# Binding the strand edge of a lungfish galectin-like protein

The edge of a β-sheet poses a mixed chemical problem. Its backbone offers hydrogen bonds, while its side chains put greasy and charged groups close together, and a binder has to accommodate them all. Here the edge belonged to galectin-2-like isoform X1 from Protopterus annectens, and the binder was a 90-residue miniprotein.

Target sequence: MTLLLLLDKFEIVNIDIKPGTSLTFKGVPGSENRFAINLGKDSNNLALHFNPRFDENVVVCNSLHGGSWQSEQRERRMNFARSAVAKFSVHFRGDAFVVKMPDGSQIVFPNRHGYNSINYIAVRGGFKLTSFKFE

Starting binder: SSEKLREIAEALEEFLARRGMKSRARVEGESSIHVEIEGPNATAIATVYVIDGKLSMDVERIDPKNIEAAQEMDDLQFEVFEVAYRVLKK

This is the structural model for those sequences.
């Protein structure tokens, strides 16, 4: 039996994630058009905004600096389905984030701001998280 | 119902106390419980919702001293959900 958590909000602050750490997410996208994984220093300074969009059928990655969005990286490989279990991970490599998609394909997004640590993690947009692991 | 929400809130505080946590669980409105958790190495805030007989939960914030505490507090949130679920279905 699987208990589904509806995590419209999930947030960890004041953590110290160094290069070499992977974050593994397992869950189910909800009914919303988009969900996001945000990694950075705080909510206004994101090294990675990983944003699957069902309404555009793309995965968007971006960064946020001082509350301002930067240049989008768009991937037409949409591996998430509404109401289907998804497992994916984000590896902080130091120079980049490597996202391993549910189908095993990868998205590489540069660490534009050169952050030596990630201190903030958030999940937004109704992704129903059933497991979250530091690895 | 408000009575069921209060029952859930009470069970959550009892569970968290058995885990060595200080907590406060408050029924808010007709459908939610605000849960504040203070452990030795992390704090957390969660909201438990009961809407149309279905349970859901937001983890509003985890504030840990380190990664090990973050993982432990994260794991605890799924246990909070399970306790609430068992009381709801009782």
């Amino acid at each position: 039996m699987t208990l589904l958590l509806l995590l419209d909000k999930f947030e960890i602050v004041n953590i110290d994630i160094k290069p070499g750490t992977s974050l593994t997410f397992k869950g189910v996208p909800g009914s919303e058009n988009r969900f996001a994984i945000n990694l950075g220093k705080d909510s206004n300074n994101l090294a990675l905004h990983f944003n699957p969009r069902f309404d555009e059928n793309v995965v968007v990655c971006n960064s946020l600096h001082g509350g301002s969005w930067q240049s989008e990286q768009r991937e037409r490989r949409m591996n998430f389905a509404r109401s289907a279990v998804a497992k994916f991970s984000v590896h902080f490599r130091g120079d980049a984030f490597v996202v391993k998609m549910p189908d095993g394909s990868q998205i590489v997004f540069p660490n534009r701001h050169g952050y030596n640590s990630i201190n903030y993690i958030a999940v937004r947009g109704g992704f129903k998280l059933t497991s979250f692991k530091f690895e | 119902s408000s009575e069921k929400l209060r029952e859930i809130a009470e069970a959550l505080e009892e569970f968290l106390a058995r885990r060595g946590m200080k907590s406060r669980a408050r029924v808010e409105g007709e459908s939610s419980i605000h849960v504040e958790i203070e452990g030795p190495n992390a704090t957390a805030i969660a909201t438990v919702y009961v809407i149309d007989g279905k349970l859901s939960m937001d983890v509003e914030r985890i504030d840990p001293k380190n990664i090990e505490a973050a993982q432990e507090m994260d794991d605890l949130q799924f246990e909070v959900f399970e306790v609430a679920y068992r009381v709801l279905k009782k």

Every structure here was predicted, and every verdict on binding was computed from those structures rather than measured.

At the start, the binder's fourth strand paired with the target from Lys9 to Val13. Its second helix lay across target residues from both ends of the chain, including Leu5, Phe10, Phe132 and Phe134. Each variant carried mutations in the binder and was compared with the parent, the best design up to that point.

## 1. Position 60

The first variant changed glutamate 60 to glutamine, and the predicted effect was strongly negative. On the pairing strand, Glu60 had formed a salt bridge with target Lys9, whereas the uncharged glutamine only grazed target Glu11. Some helix packing went too. This pose probably depended on the charge pair.

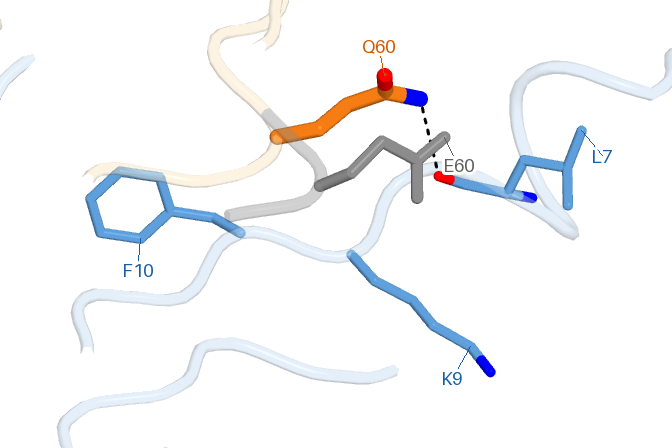
Glutamate 60 to glutamine, with the old side chain gray, the new one orange, and target Leu7, Lys9 and Phe10 blue. Throughout, dashed lines are the polar contacts of just the one model drawn; a bond that most other predictions lack is treated as absent in the text.

## 2. Positions 62 and 75

Changing isoleucine 62 to tyrosine and aspartate 75 to valine had a large negative predicted effect. No reliable pose emerged. Strand residue Ile62 had packed against target Phe10 and Ile12, and helix residue Asp75 had paired with target Lys133. Crowding by the ring, loss of the charge, or both could have been responsible.

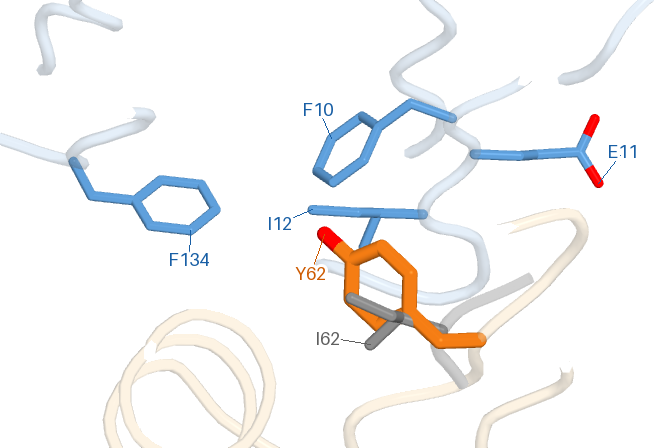
Isoleucine 62 to tyrosine, overlaid on the parent's pose, by target Phe10, Ile12 and Phe134.

## 3. Positions 55 and 56

With leucine 55 to glycine and serine 56 to asparagine, the predicted effect was neutral, so the parent stayed. Position 56 lost its contact with target Leu6, and the pose shifted. Binder Val59 gave up its backbone bonds to target Lys9 and Glu11, but binder Glu60 took up backbone pairing and Asp58 reached target Lys128. Gains and losses apparently balanced.

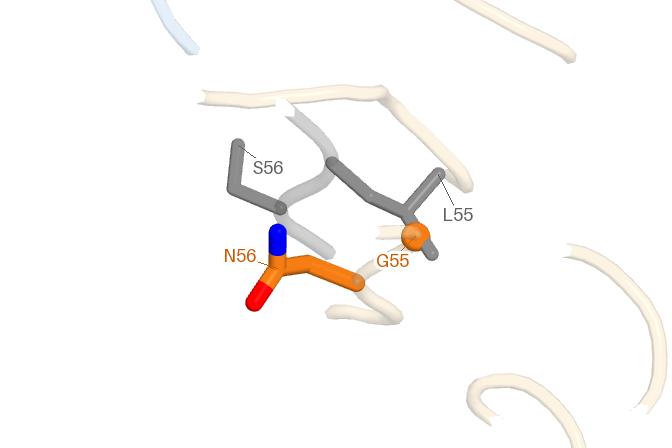
Serine 56 to asparagine and leucine 55 to glycine, with the old binder overlaid on the new pose.

## 4. Position 63

Aspartate 63 to serine was plainly negative in the prediction. At this end of the strand, serine kept the hydrogen bond to target Asn14 but no longer rested against target Val13, suggesting that it was too short to do both jobs.

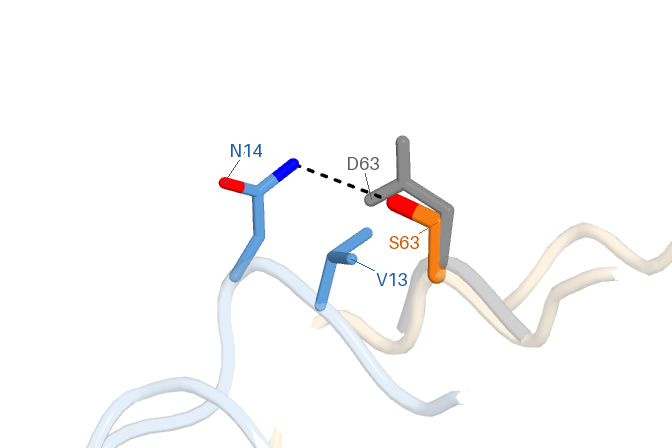
Aspartate 63 to serine, beside target Val13 and Asn14.

## 5. Positions 70, 78 and 81

Next came alanine 70 to serine, phenylalanine 78 to tyrosine and phenylalanine 81 to leucine, with a sharply negative predicted effect. The complex could not be modelled with confidence. These helix residues had covered target Phe134, Leu129, Leu5 and Leu3. Adding hydroxyls and removing a ring may have spoiled that greasy fit, though no single mutation could be blamed.

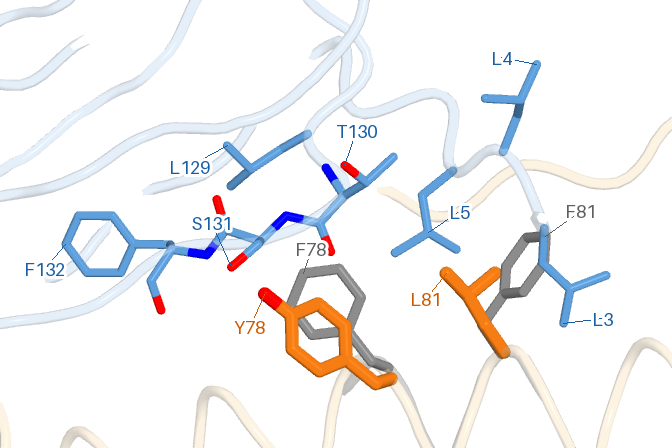
Phenylalanine 78 to tyrosine and phenylalanine 81 to leucine, overlaid on the parent's pose, near target Leu3, Leu5 and Leu129.

## 6. Positions 62, 64 and 67

The predicted effect of isoleucine 62 to tyrosine, proline 64 to tryptophan and isoleucine 67 to arginine was heavily negative. The binder found no dependable placement. Where strand gave way to helix, the original residues had fitted against target Ile12, Ile15 and Ile17, a nonpolar patch that may have had little room for large rings or a charge.

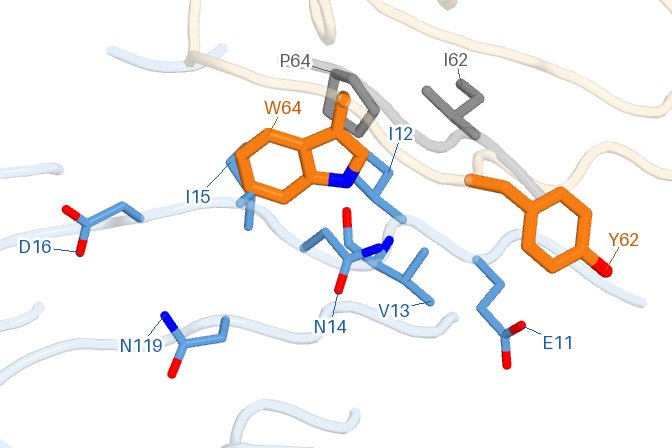
Isoleucine 62 to tyrosine and proline 64 to tryptophan, overlaid on the parent's pose, near target Ile12 and Ile15.

## 7. Positions 58, 70 and 75

Aspartate 58 to leucine, alanine 70 to serine and aspartate 75 to glutamate gave a strongly negative predicted effect. Leucine could not reproduce the hydrogen bond from Asp58 to the backbone of target Asp8. The helix mutations altered residues facing target Phe134 and Lys133. Without a trustworthy pose, the cause remained open.

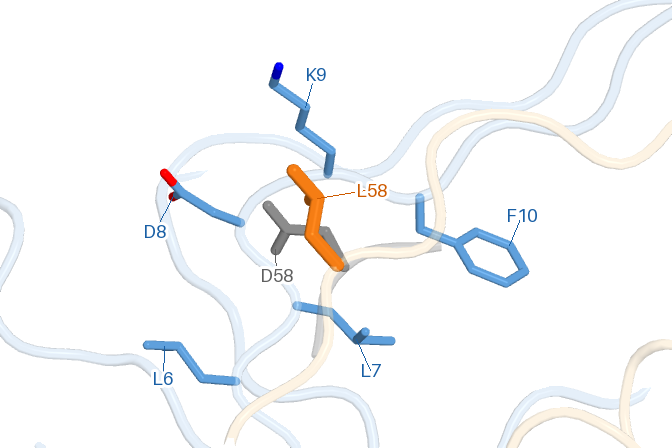
Aspartate 58 to leucine, overlaid on the parent's pose, near target Asp8 and Lys9.

## 8. Positions 31, 54 and 56

For serine 31 to histidine, lysine 54 to glutamate and serine 56 to glutamate, the predicted effect was clearly positive, and this variant became the parent. Position 56 traded packing against target Leu6 for a salt bridge with target Lys128. The strand pairing also rearranged, with binder Glu60 replacing Val59 as backbone partner of target Glu11. The new charge pair was a plausible explanation, but His31 and Glu54 could have contributed despite making no stable target contact.

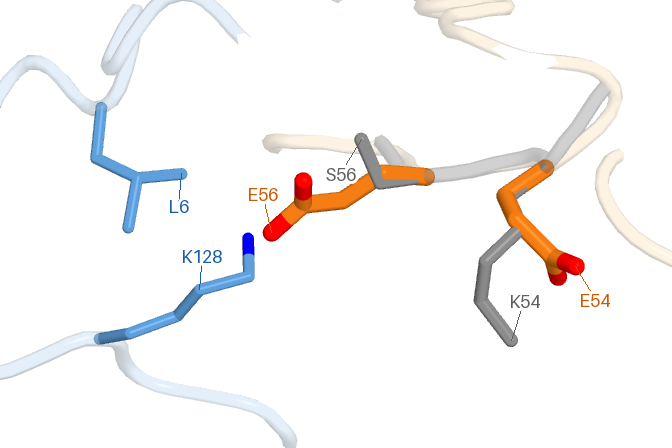
Serine 56 to glutamate and lysine 54 to glutamate, with the old binder overlaid on the new pose, near target Leu6 and Lys128.

## 9. Positions 47, 58 and 88

Threonine 47 to alanine, aspartate 58 to alanine and leucine 88 to tyrosine had a negligible predicted effect and were not kept. Positions 47 and 88 stayed off the interface. Ala58 lost a salt bridge that the parent made with target Lys128, but binder Tyr49 gained contacts with target Leu6 and Leu7, perhaps compensating.

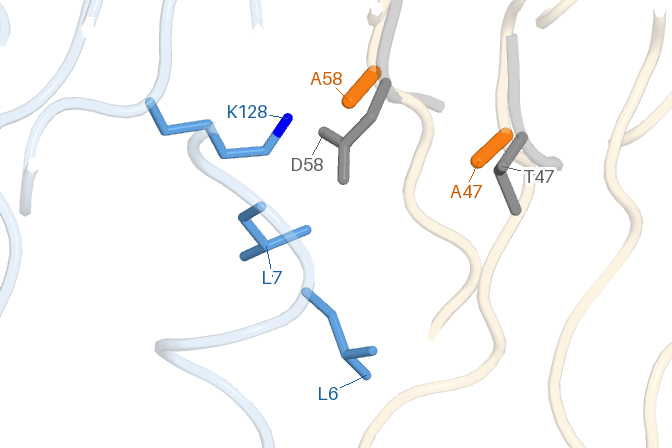
Aspartate 58 to alanine and threonine 47 to alanine, near target Leu6, Leu7 and Lys128.

## 10. Positions 52, 60 and 63

Combining aspartate 52 to serine, glutamate 60 to aspartate and aspartate 63 to glutamate produced a distinctly negative predicted effect. Loop position 52 remained out of contact, and both strand positions kept their target partners, so the contacts did not explain the decline.

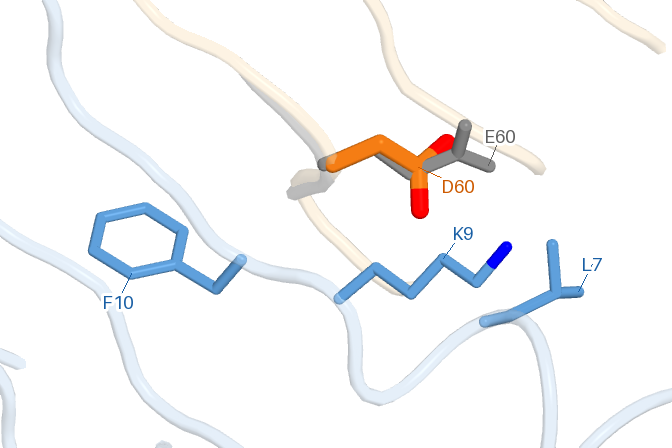
Glutamate 60 to aspartate, near target Leu7, Lys9 and Phe10.

## 11. Positions 56, 57 and 62

Glutamate 56 to glutamine, methionine 57 to phenylalanine and isoleucine 62 to phenylalanine were predicted to have a large negative effect. Gln56 turned to target Asp8, and both it and Phe57 lost their positions' links to target Lys128. Phe62 kept its backbone bonds and touched target Ile12, but lost target Phe10 and Phe132. A bigger side chain had evidently not meant more packing, although any of these losses could have mattered.

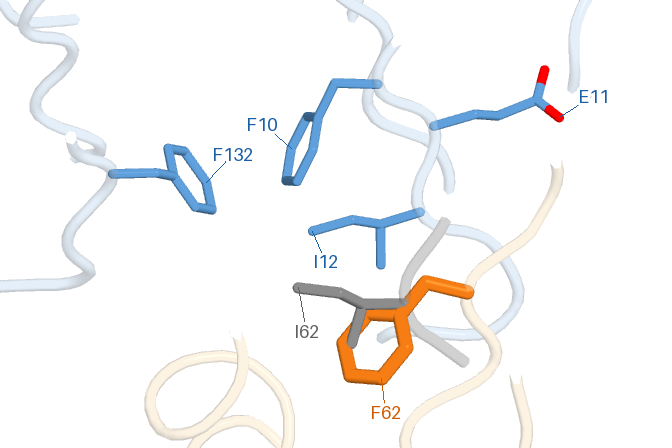
Isoleucine 62 to phenylalanine, among target Phe10, Ile12 and Phe132.

## 12. Positions 51, 62 and 74

With isoleucine 51 to valine, isoleucine 62 to leucine and aspartate 74 to arginine, the predicted effect was severely negative. No convincing complex formed. Ile51 had only brushed the target, whereas Ile62 and helix residue Asp74 had both met target Phe132. Leucine's different branching or arginine's long, charged side chain may have fitted poorly there.

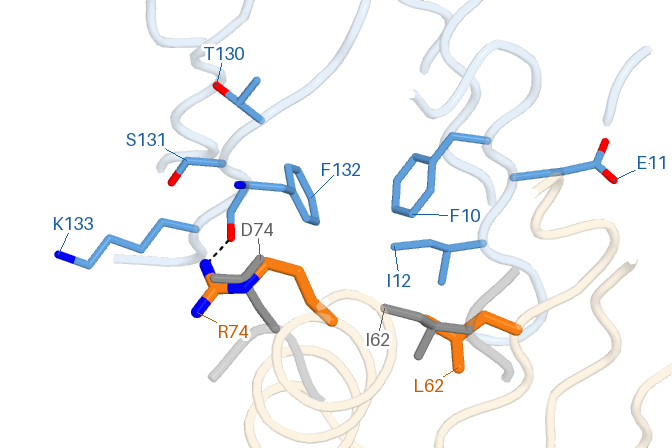
Isoleucine 62 to leucine and aspartate 74 to arginine, near target Phe10, Ile12 and Phe132.

## 13. Positions 56 and 62

A strongly negative predicted effect followed glutamate 56 to proline and isoleucine 62 to alanine. The pose became uncertain. Proline could not pair with target Lys128 and tends to disrupt strands, while alanine probably left a gap beside target Phe10 and Ile12.

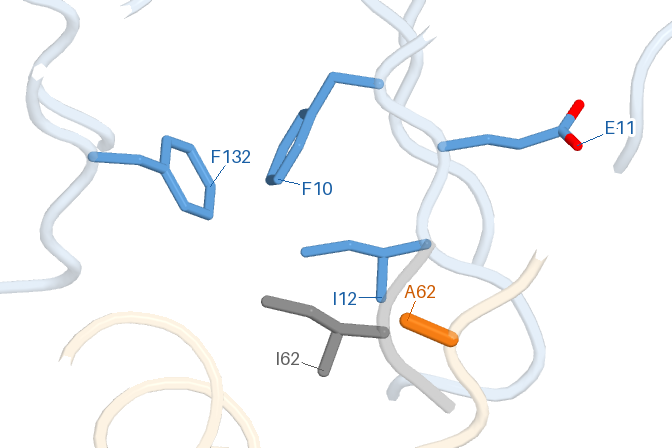
Isoleucine 62 to alanine, beside target Phe10, Ile12 and Phe132.

## 14. Positions 51, 60 and 77

Isoleucine 51 to methionine, glutamate 60 to proline and glutamine 77 to arginine also proved very negative in the prediction. Met51 made no lasting contact, and Arg77, on the helix, bonded to the backbone of target Leu129. Pro60 retained a backbone bond to target Glu11, but its neighbours Val59, Arg61 and Ile62 each lost packing, hinting at a distorted strand.

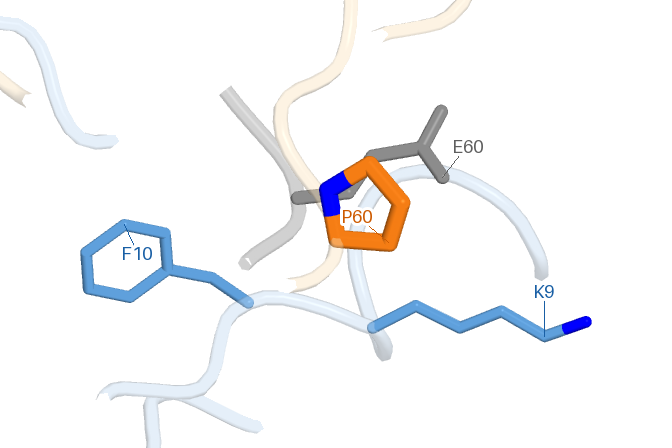
Glutamate 60 to proline, near target Lys9 and Phe10.

## 15. Position 51

On its own, isoleucine 51 to valine had essentially no predicted effect, and the parent was retained. This third-strand position lost only a glancing contact with target Leu3. That pointed to positions 62 and 74 as the likelier trouble in variant 12.

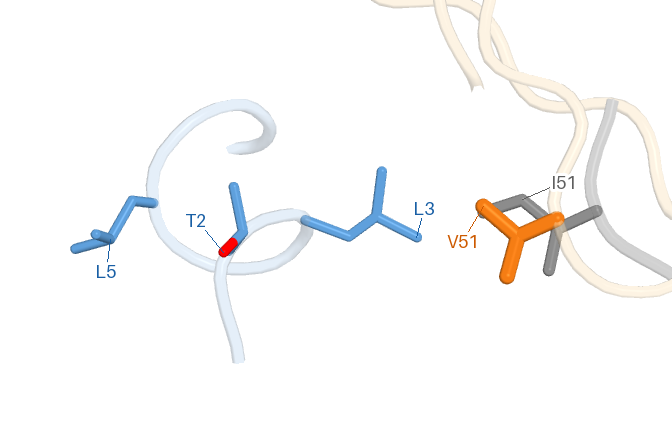
Isoleucine 51 to valine, near target Thr2, Leu3 and Leu5.

## 16. Position 74

Aspartate 74 to phenylalanine had a clear positive predicted effect and was carried forward. Aspartate had touched target Ser131 and Phe132 and bonded to the latter's backbone. Phenylalanine gave up that bond but nestled among target Leu7, Phe10, Leu129 and Phe132. This lone mutation suggested that filling the hydrophobic pocket was worth more than a hydrogen bond that held a charge beside it.

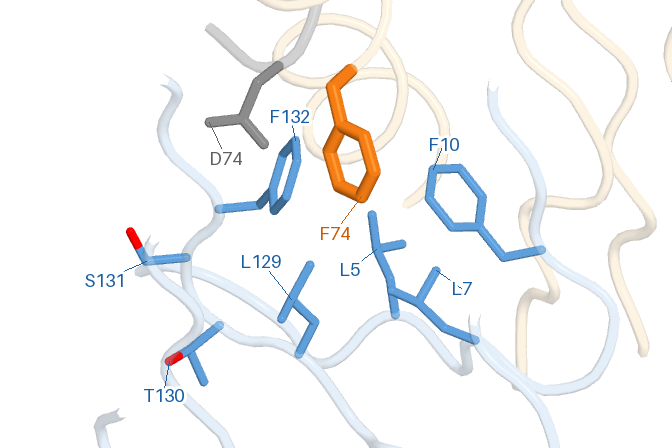
Aspartate 74 to phenylalanine, among target Leu7, Phe10, Leu129 and Phe132.

## 17. Positions 60 and 84

For glutamate 60 to glutamine with alanine 84 to glycine, the predicted effect was plainly positive, and both were kept. Gln60 preserved the backbone bond to target Glu11, and helix position 84 stayed off the interface. Unlike in variant 1, the parent had no salt bridge from position 60 to target Lys9, which probably made the charge dispensable. Elsewhere, binder Asp58 no longer sat close to the like charge of target Asp8. That may have helped, but neither mutation could be credited alone.

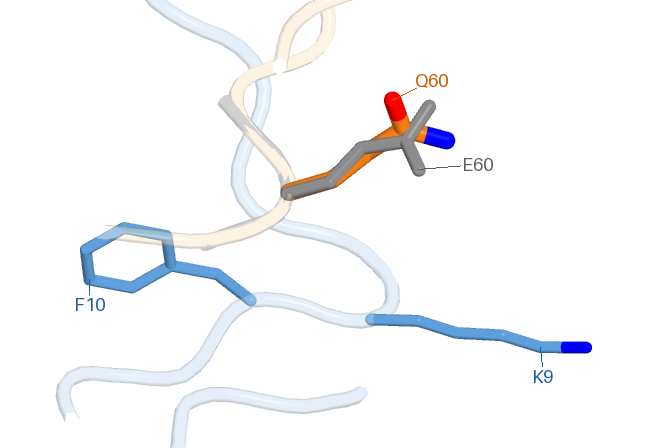
Glutamate 60 to glutamine, near target Lys9 and Phe10.

## What the predictions favored

Variant 17 was the best overall, with a confidently modelled interface and far better predicted binding than the start. It carried His31, Glu54, Glu56, Gln60, Phe74 and Gly84.

Final binder: SSEKLREIAEALEEFLARRGMKSRARVEGEHSIHVEIEGPNATAIATVYVIDGELEMDVQRIDPKNIEAAQEMFDLQFEVFEVGYRVLKK

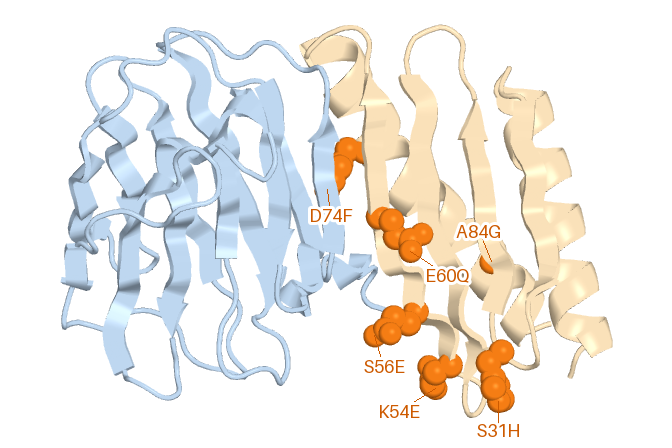
The final complex, with the target pale blue, the binder pale orange, and side chains that differ from the start as orange spheres.

The predictions favored a binder strand paired with the backbone of target Leu6, Glu11 and Val13. On that strand, Ile62 lay against target Phe10 and Ile12, and every variant replacing it fared far worse, though always alongside other mutations. At position 63, aspartate was preferred to serine, reaching both target Val13 and Asn14.

On the helix, the clearest preference was for phenylalanine over aspartate at position 74, filling the pocket beside target Phe10 and Phe132. Binder Ile67, Ala70, Phe78 and Phe81 extended the nonpolar cover from target Phe134 to Leu3, while Gln71 bonded to the target's C-terminal backbone.

Charge pairs depended on the pose: binder Arg61 ended up paired with target Glu11, but Glu56 finished against target Leu6 rather than Lys128, and Glu60 appeared necessary only while it met target Lys9. The predictions argued against new prolines in the pairing strand, bulky rings at position 62, and added polarity on the helix's nonpolar face.